# A nanobody against a Lar family restriction alleviation protein

The surface covered by the nanobody consisted mostly of loops, with a few helical residues alongside, and it mixed nonpolar side chains with charged ones. It belonged to a Lar family restriction alleviation protein from Eubacteriales.

The target sequence, possibly one domain of the protein: MSVKIPTICPYCGGKVIFTDSAVLYGGKSYGDIYLCTNCNASVGVHNGTRRPLGTLANSVLKLKRQEVHRVFDGWWKAQKLGHGEAYRWLAGQMKLPVHRTHIGQFDMVQCEQTIQAVYAAQTEKEAA

The starting nanobody: EVQLVESGGGLVQAGGSLRLSCVASGIDVSFEILAWYRQPPGNERDWVATIDGGSTYYADSVKGRFTVSRDNAKNTLYLQMNSLEPEDTATYYCWDYFENIWGQGTLVTVSS

Predicted complex (target, then binder):
């Protein structure tokens, strides 16, 4: 299920605008974002589109999602899995439908669960 | 088709309590970001509360008086409203973030 274009922030009810990420990063742009003008929650877009990459997130959650990507992507690429195989595995671990298994949509608890699932899989492989 | 249907509105005296329900179909509430909004007569919709995973968020004006919750087995979102004030008079809507879908609303009138 695709994430619809956000117009209202779910976390504070503030107006969401489409703007350059430079407004959050001291004038340095990392592309376009949807930004809540009240609480600064934001999300990036797929290159060359207005399609959001996931849900709005505050700075803490954005950093956590980045950590999850580093840990999870590093692991499944080292296992030589395809992207789809990796996300089907993750959906099983998280007990989520595959269409809701997107790190860009994960809350803090789901992010931590992902990291722990990857570490558990690494530990089992090393012990074998 | 995704649908959200609110119920539980009515007339209540100031200081009273009321619980609103929002029954969902076509989505599983346990995997959604869901919110309550309200539209006072003649005014814009105002955010009231959100539930996302195990976290809840509240507008300052309702903090401590309102509680958002869900019952995953019944696929239902709730808003428990306590210590109601006349300023809480509004049509209350539930909203799903992922689908950007609103219910049709349920009217709450708080009399002094």
């Amino acid at each position: 299920m695709s994430v619809k274009i956000p117009t209202i922030c779910p976390y504070c009810g503030g107006k969401v605008i489409f703007t350059d990420s430079a407004v959050l990063y001291g004038g340095k742009s990392y592309g376009d974002i949807y930004l809540c003008t009240n609480c600064n929650a934001s999300v990036g877009v797929h290159n060359g589109t207005r399609r959001p990459l996931g849900t709005l997130a505050n700075s803490v959650l954005k950093l956590k999602r980045q950590e999850v990507h580093r840990v999870f992507d590093g692991w499944w690429k080292a296992q030589k899995l395809g992207h789809g195989e990796a996300y089907r595995w993750l959906a099983g671990q998280m007990k989520l439908p595959v269409h809701r298994t997107h790190i860009g949509q994960f809350d803090m608890v789901q992010c931590e669960q992902t990291i722990q699932a990857v570490y558990a899989a690494q530990t089992e492989k090393e012990a074998a | 088709e995704v649908q959200l249907v609110e119920s539980g509105g009515g007339l209540v005296q100031a200081g009273g309590s009321l619980r609103l329900s929002c029954v969902a179909s076509g989505i599983d509430v346990s995997f959604e970001i869901l919110a309550w909004y309200r539209q006072p007569p003649g005014n814009e919709r105002d955010w009231v509360a959100t539930i996302d995973g195990g976290s809840t968020y509240y507008a300052d004006s309702v903090k401590g008086r309102f509680t958002v919750s869900r019952d995953n087995a019944k696929n239902t979102l709730y808003l428990q409203m306590n210590s109601l004030e006349p300023e809480d008079t509004a049509t209350y809507y539930c909203w799903d973030y992922f689908e950007n879908i609103w219910g049709q609303g349920t009217l709450v009138t708080v009399s002094s």

Residues were numbered sequentially along each chain, without an antibody numbering scheme. Each step made one or more replacements in the template, meaning the best design up to that point. All structures, and all verdicts on whether binding rose, fell or held, came from computation rather than measurement.

## The binding loops around target Pro10 and Thr55

Step 1 combined Thr50→His, Tyr97→Arg and Glu99→Asn. Binder Thr50 had hydrogen-bonded to the backbone of target Pro10, while Tyr97 lay against target Pro6, Pro10 and Thr55 and bonded to the Leu56 backbone. Glu99 had only grazed the target. The set was predicted to impair binding. The variant could not be placed reliably, perhaps because it had lost a ring well suited to the nonpolar proline surfaces.

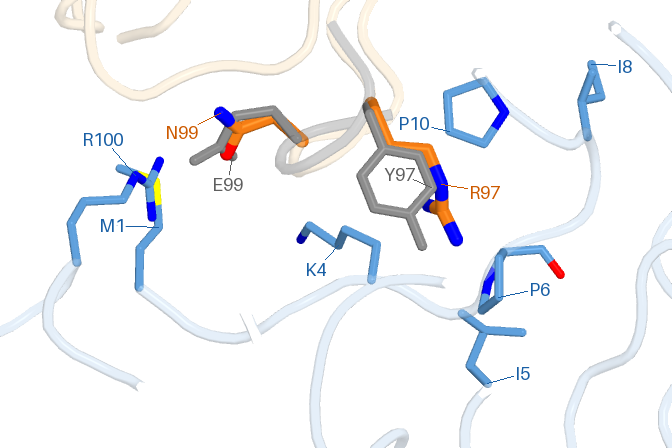
Tyr97→Arg and Glu99→Asn are overlaid on the template's pose near target Lys4, Pro6 and Pro10, with old side chains gray, new ones orange and target residues blue. Dashes in these pictures mark polar contacts in a single prediction; the text goes by what most predictions agree on, which may be fewer bonds.

Step 2 made Ile33→Thr, Tyr57→Arg and Phe98→Tyr. Ile33 had touched target Pro10 and Thr55, Tyr57 target Tyr11, and Phe98 target Val3, Thr55, Arg100 and Gln105. The modelled interface deteriorated, and its geometry became uncertain. Each replacement added polarity to a packing side chain, so any of them could have been responsible.

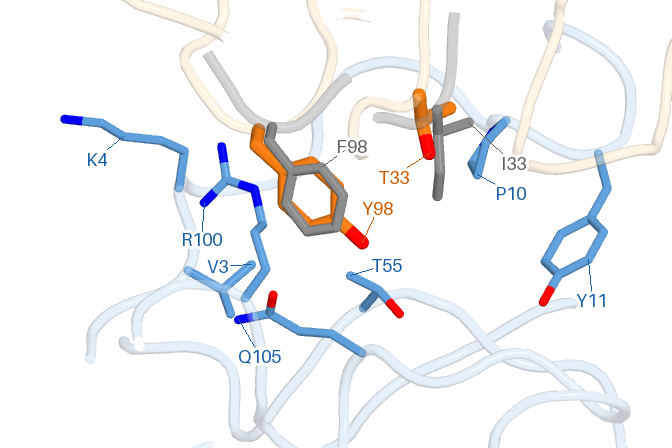
Phe98→Tyr and Ile33→Thr appear with target Val3, Pro10, Thr55, Arg100 and Gln105.

Step 3 introduced Ser55→Glu in the binder's CDR2, where the serine had made no lasting contact with the target. This was predicted to impair binding. No dependable pose emerged, and the contacts did not explain the loss.

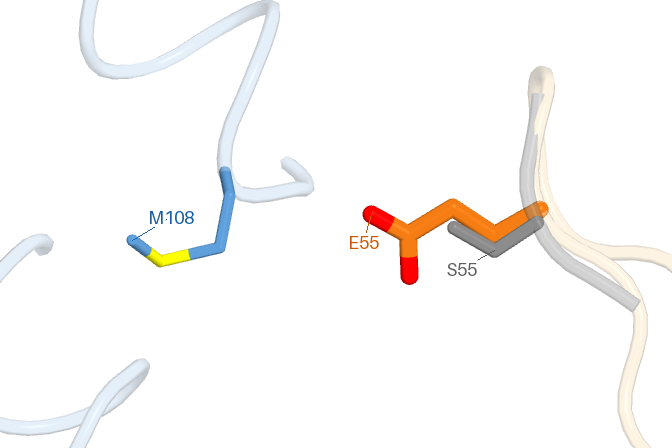
Ser55→Glu is shown with target Met108.

Step 4 tested Ile33→Met, changing the side chain that rested on target Pro10 and Thr55. The modelled interface deteriorated. The methionine's contacts could not be established, but since both residues are nonpolar, the branched shape of isoleucine probably mattered.

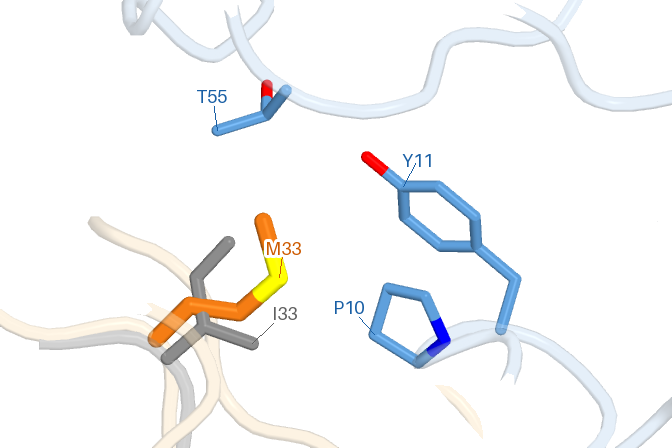
Ile33→Met is shown beside target Pro10, Tyr11 and Thr55.

Step 5 joined Phe31→Leu, Trp95→Phe and Tyr97→Gln. Phe31 had covered target Leu96 and Pro97, while binder Trp95 and Tyr97 both met target Pro10. Together the replacements were predicted to impair binding, and the docking was unresolved. Less aromatic surface around Pro10 was a plausible cause. The starting design remained the template.

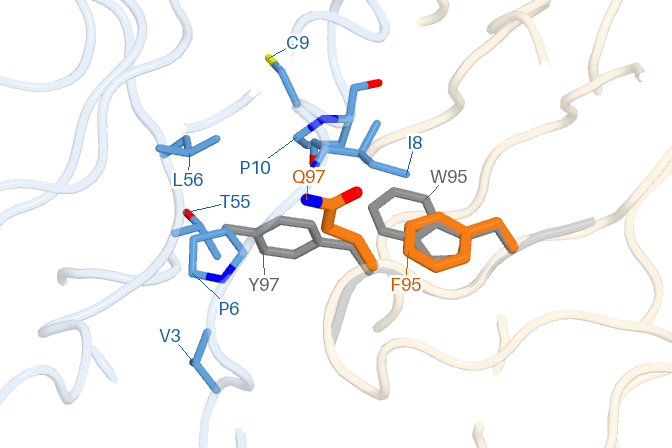
Tyr97→Gln and Trp95→Phe are overlaid on the template's pose near target Pro6, Ile8, Pro10 and Leu56.

Step 6 paired Asp28→Ile with Phe98→Lys. Asp28 had lacked a steady partner, whereas Phe98 had sat among target Val3, Thr55, Arg100 and Gln105. The modelled interface improved greatly, and this variant became the template. Lys98 still touched Val3 and Thr55, hydrogen-bonded to Gln105, and formed a backbone-to-backbone hydrogen bond with target Lys4. Binder Tyr97 gained packing against target Val3 and Leu56. A flexible chain in place of the ring may have let CDR3 settle closer, although Ile28, even without a steady contact, could have shared the credit.

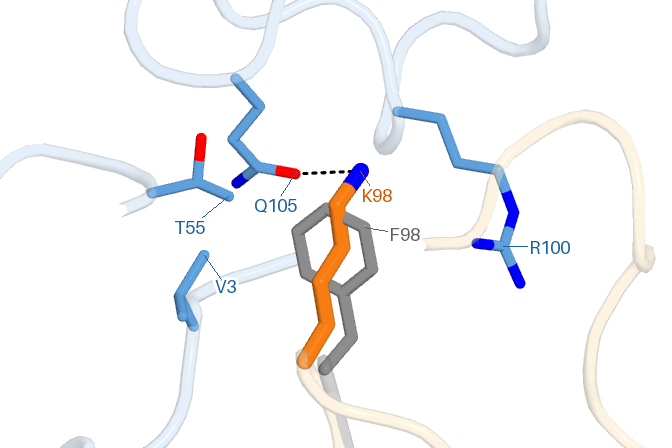
Phe98→Lys is shown among target Val3, Thr55, Arg100 and Gln105.

## CDR2 at target Tyr11 and CDR3 at target Lys4

Step 7 made Asp52→Val. The aspartate had leaned on target Tyr11 and hydrogen-bonded to it, while lying near the like charge of target Asp107. The replacement was predicted to impair binding severely, leaving no trustworthy pose. Any relief of charge repulsion apparently failed to repay the lost interaction with the tyrosine.

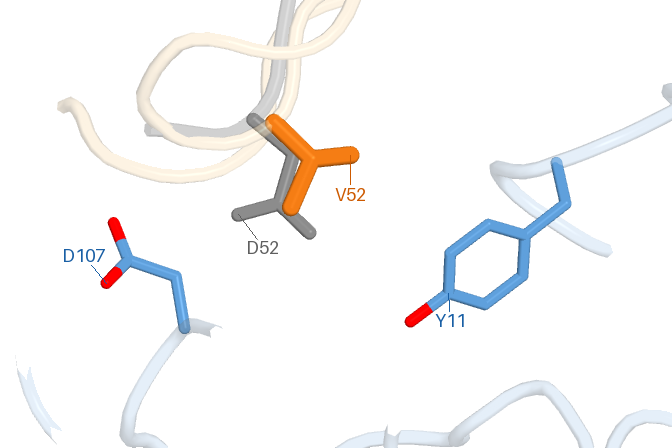
Asp52→Val is shown with target Tyr11 and Asp107.

Step 8 tried Asp52→Glu, lengthening the side chain beside target Tyr11 while keeping its charge. The modelled interface deteriorated sharply, and the glutamate could not be located with confidence. The extra methylene may have misplaced the carboxylate for hydrogen bonding or brought it nearer target Asp107.

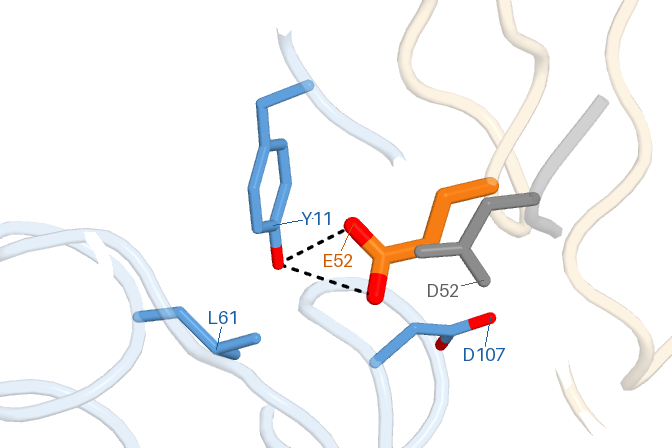
Asp52→Glu appears with target Tyr11, Leu61 and Asp107.

Step 9 introduced Asn100→Asp in the binder's CDR3, where the asparagine had just brushed target Lys4. This was predicted to impair binding. Despite its opposite charge, the aspartate also merely brushed the lysine, and the backbone hydrogen bond between binder Lys98 and target Lys4 disappeared. A small shift of the loop may have been the cause.

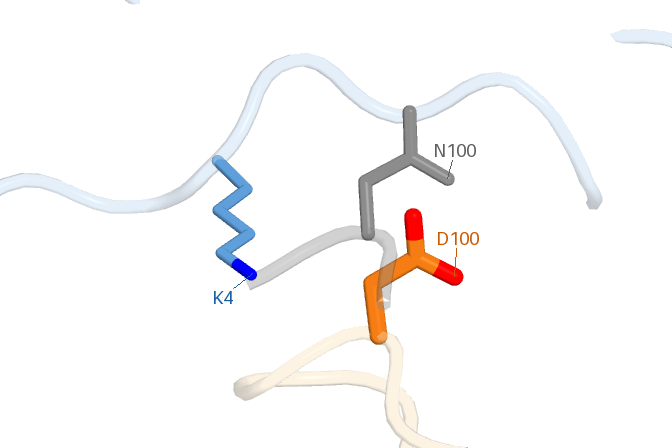
Asn100→Asp is shown beside target Lys4.

Step 10 made Asn100→Phe at the same glancing contact with target Lys4. The modelled interface deteriorated greatly, with no settled arrangement of the two chains. A bulky nonpolar ring probably fitted poorly at this polar edge.

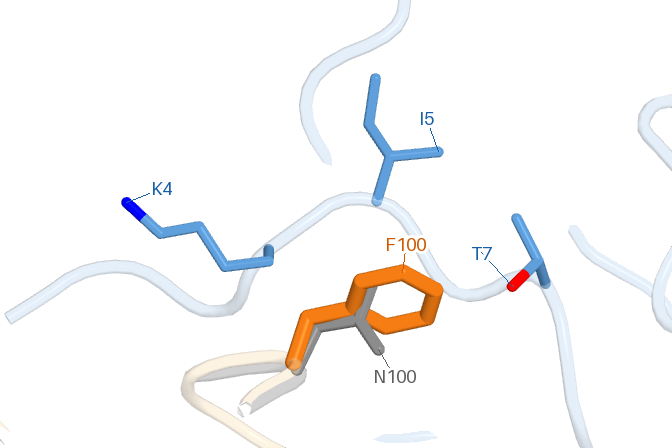
Asn100→Phe is overlaid on the template's pose near target Lys4, Ile5 and Thr7.

Step 11 combined Gly26→Ser, Glu32→Gln and Tyr57→Arg. Gly26 had made no steady contact, Glu32 had formed a salt bridge with target Arg100, and Tyr57 had rested on target Tyr11. The combination was predicted to impair binding severely. New contacts could not be assigned, but removing the acid and the aromatic ring were both plausible causes. As in step 2, the effect of Arg57 could not be separated from that of its companions.

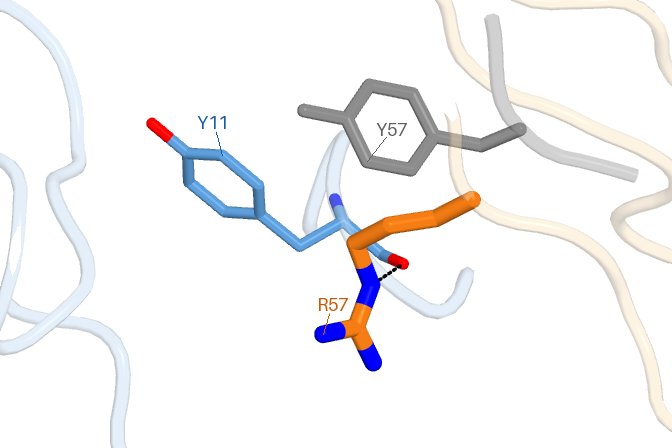
Tyr57→Arg is shown beside target Tyr11.

Step 12 paired Gly26→Thr, at a position with no regular target partner, with Asp52→Asn, at the hydrogen bond to target Tyr11. The modelled interface deteriorated markedly, and the pose was uncertain. An amide generally accepts hydrogen bonds more weakly than a carboxylate, though losing the glycine might also have strained CDR1.

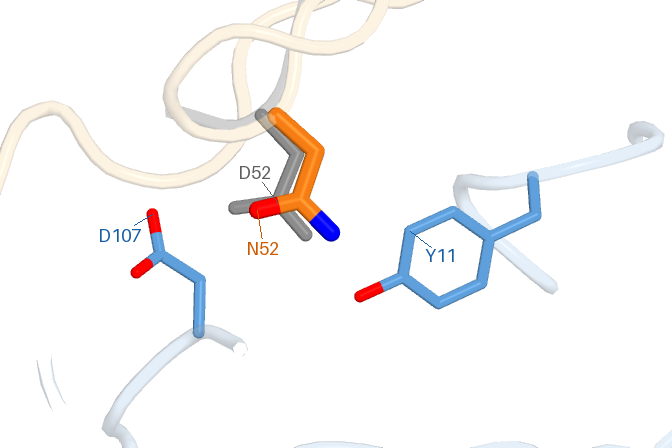
Asp52→Asn is overlaid on the template's pose near target Tyr11 and Asp107.

Step 13 made Lys98→Met. The lysine had touched target Val3 and Thr55 and bonded to Gln105 and the Lys4 backbone. The replacement was predicted to improve binding and was carried into the template. Met98 gave up the Gln105 bond, kept the other contacts and reached target Arg100. That arginine gained a salt bridge with binder Glu99 but parted from binder Phe31, and Tyr97 lost its packing on target Leu56. The site seemed to reward a flexible nonpolar chain more than a charged tip.

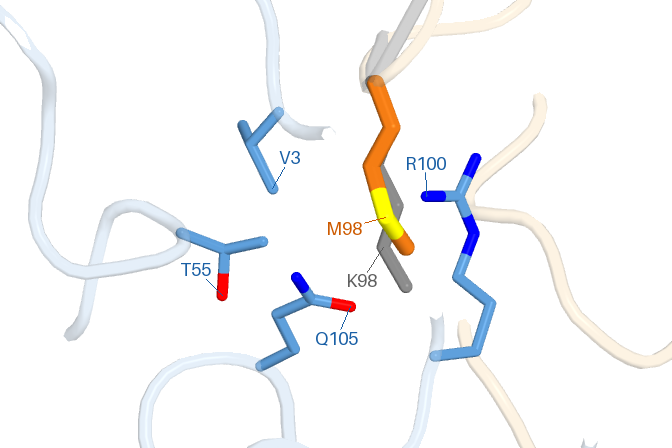
Lys98→Met is shown among target Val3, Thr55, Arg100 and Gln105.

Step 14 tested Asp52→Leu, exchanging the hydrogen-bonding partner of target Tyr11 for a nonpolar residue of similar shape. The modelled interface deteriorated severely, and no reliable complex emerged. Like valine, leucine presumably offered the tyrosine too little in return for the lost bond.

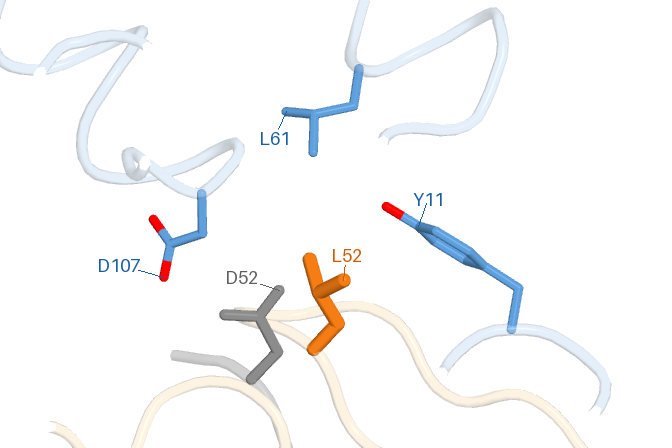
Asp52→Leu appears with target Tyr11, Leu61 and Asp107.

## CDR1 and CDR2 along target Leu96, Arg100 and Asp107

Step 15 introduced Phe31→Arg, where the ring had lain on target Leu96 and Pro97. This was predicted to impair binding greatly. Arg31 kept those contacts and added a hydrogen bond to the backbone of target Lys95, but binder Met98 lost its hold on target Val3 and Arg100. A positive charge near Arg100 may have disturbed the neighboring packing, at a cost the new bond could not offset.

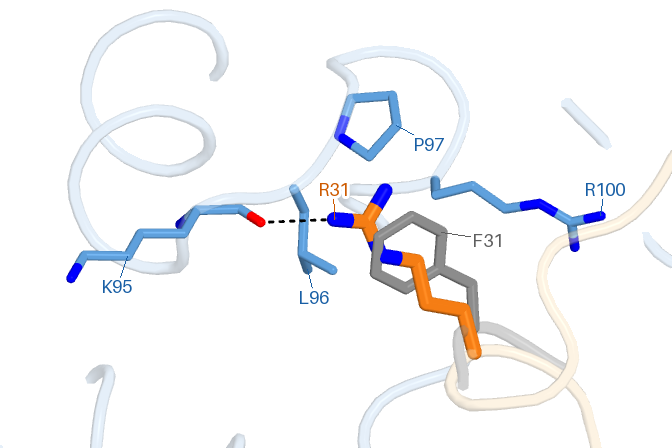
Phe31→Arg is shown with target Lys95, Leu96, Pro97 and Arg100.

Step 16 combined Phe31→Leu, Glu32→Asp and Asp52→Phe. The old residues had respectively covered target Leu96 and Pro97, paired with target Arg100, and hydrogen-bonded to target Tyr11. The modelled interface improved, and all three replacements entered the template.

Leu31 touched target Leu96 and Arg100, Asp32 preserved the salt bridge, and Phe52 lay against target Tyr11 and Asp107. In CDR3, Tyr97 regained its packing on target Leu56 and Met98 reached target Met1, while Met98 and Glu99 both released target Arg100. A broad aromatic face against Tyr11 may have compensated for the lost hydrogen bond where valine and leucine could not, while also removing the like-charge pairing. None of the three was tested alone, however, so the gain belonged to the set.

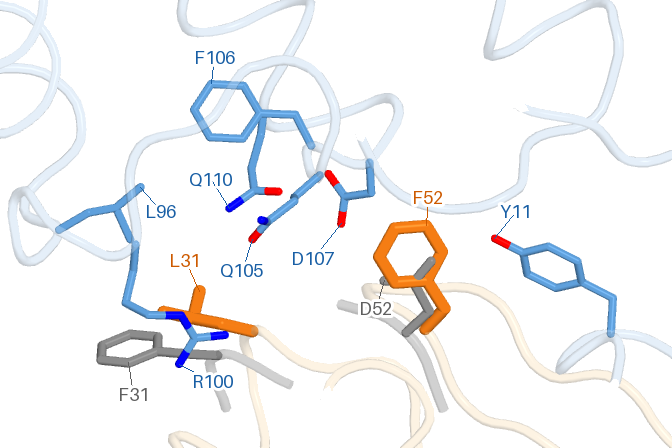
Phe31→Leu and Asp52→Phe appear with target Tyr11, Leu96, Arg100 and Asp107.

Step 17 made Leu31→Asn and Phe52→Ile. The leucine had met target Leu96 and Arg100, and the phenylalanine target Tyr11 and Asp107. The pair was predicted to impair binding severely. Asn31 only skimmed the surface, while Ile52 touched target Pro10 and Tyr11. Binder Trp95 came away from Pro10, and Tyr97 lost packing on target Val3 and Leu56. A polar residue at 31, a ringless one at 52, or both may have unseated the nanobody as far away as CDR3.

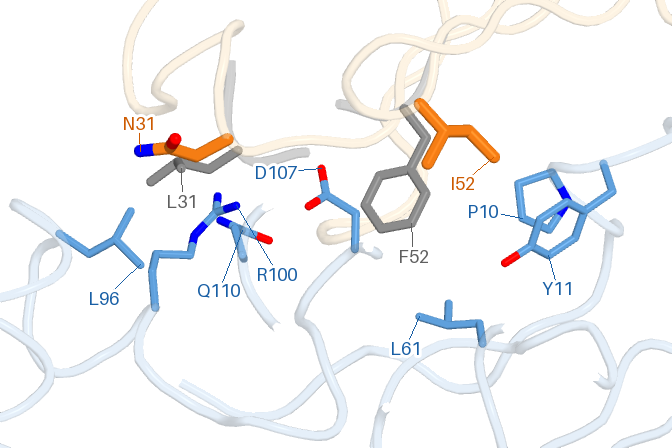
Phe52→Ile and Leu31→Asn appear with target Pro10, Tyr11, Leu96, Arg100 and Asp107.

## The rim of the interface

Step 18 repeated Asn100→Asp, now in a template whose asparagine rested against target Lys4. Predicted binding was essentially unchanged, and the template kept its asparagine. Asp100 made the same contact and, unlike in step 9, cost no backbone hydrogen bond. Its effect apparently depended on the surrounding sequence.

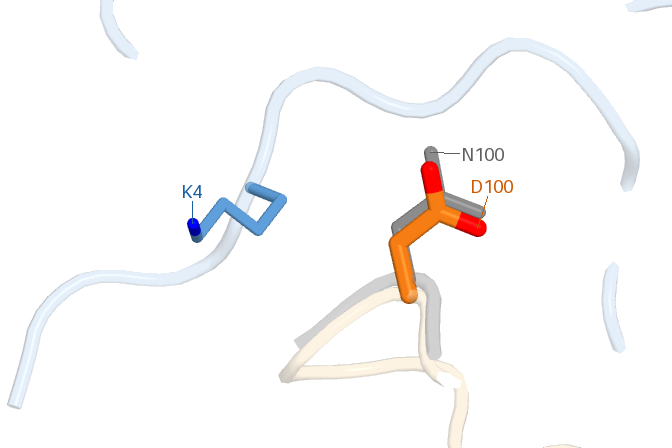
Asn100→Asp is shown next to target Lys4.

Step 19 made Ile28→Ala, shortening a side chain that had only grazed target Pro97 and Arg100. The modelled interface deteriorated. Ala28 had no steady partner, and binder Leu31, Met98 and Asn100 lost their packing on target Leu96, Met1 and Lys4, respectively. Isoleucine may therefore have acted indirectly, supporting CDR1 and the seating of the nanobody.

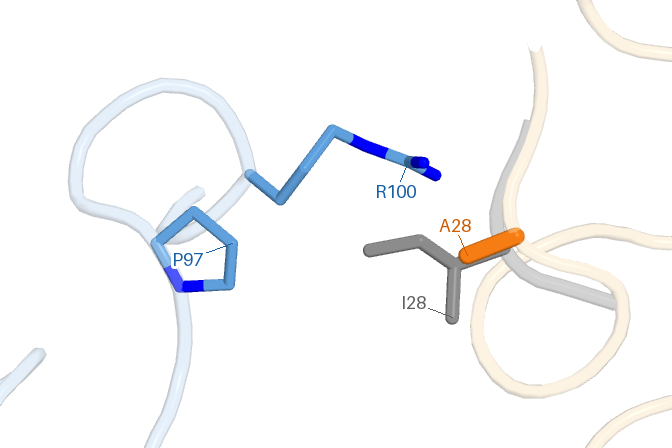
Ile28→Ala is shown near target Pro97 and Arg100.

## The interface as a whole

The best design was the template made in step 16. It carried Asp28→Ile, Phe31→Leu, Glu32→Asp, Asp52→Phe and Phe98→Met. Its interface was modelled with confidence, and its predicted binding was greatly improved over the start.

Its sequence: EVQLVESGGGLVQAGGSLRLSCVASGIIVSLDILAWYRQPPGNERDWVATIFGGSTYYADSVKGRFTVSRDNAKNTLYLQMNSLEPEDTATYYCWDYMENIWGQGTLVTVSS

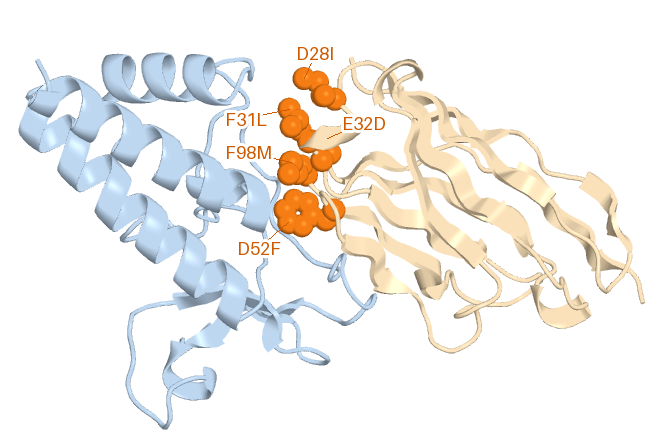
The final complex is shown with the target pale blue, the binder pale orange and the side chains that differ from the start as orange spheres.

The predictions favored a largely aromatic binder surface around the target's Ile8 to Gly13 loop. Binder Ile33, Thr50, Trp95 and Tyr97 surrounded target Pro10, with Thr50 and Tyr97 also bonding to the target backbone, and Tyr57 met target Tyr11. Every variant that altered these binder residues fared worse, though only Ile33 was changed alone. Framework Tyr37 and Trp47 covered the same loop but went untested.

Around this core, the predictions favored flexible, nonpolar methionine at binder position 98, with its backbone bonded to target Lys4. CDR1 did best with isoleucine at 28, a hydrophobic residue at 31 against target Leu96, and an acid at 32 facing target Arg100. Position 52 accepted hydrogen-bonding aspartate or, alongside Leu31 and Asp32, phenylalanine.

The binder choices they disfavored were aliphatic residues or glutamate at 52, arginine at 31, methionine at 33, alanine at 28, glutamate at 55 and phenylalanine at 100. An acid at 100 brought no predicted benefit, even with a target lysine beside it.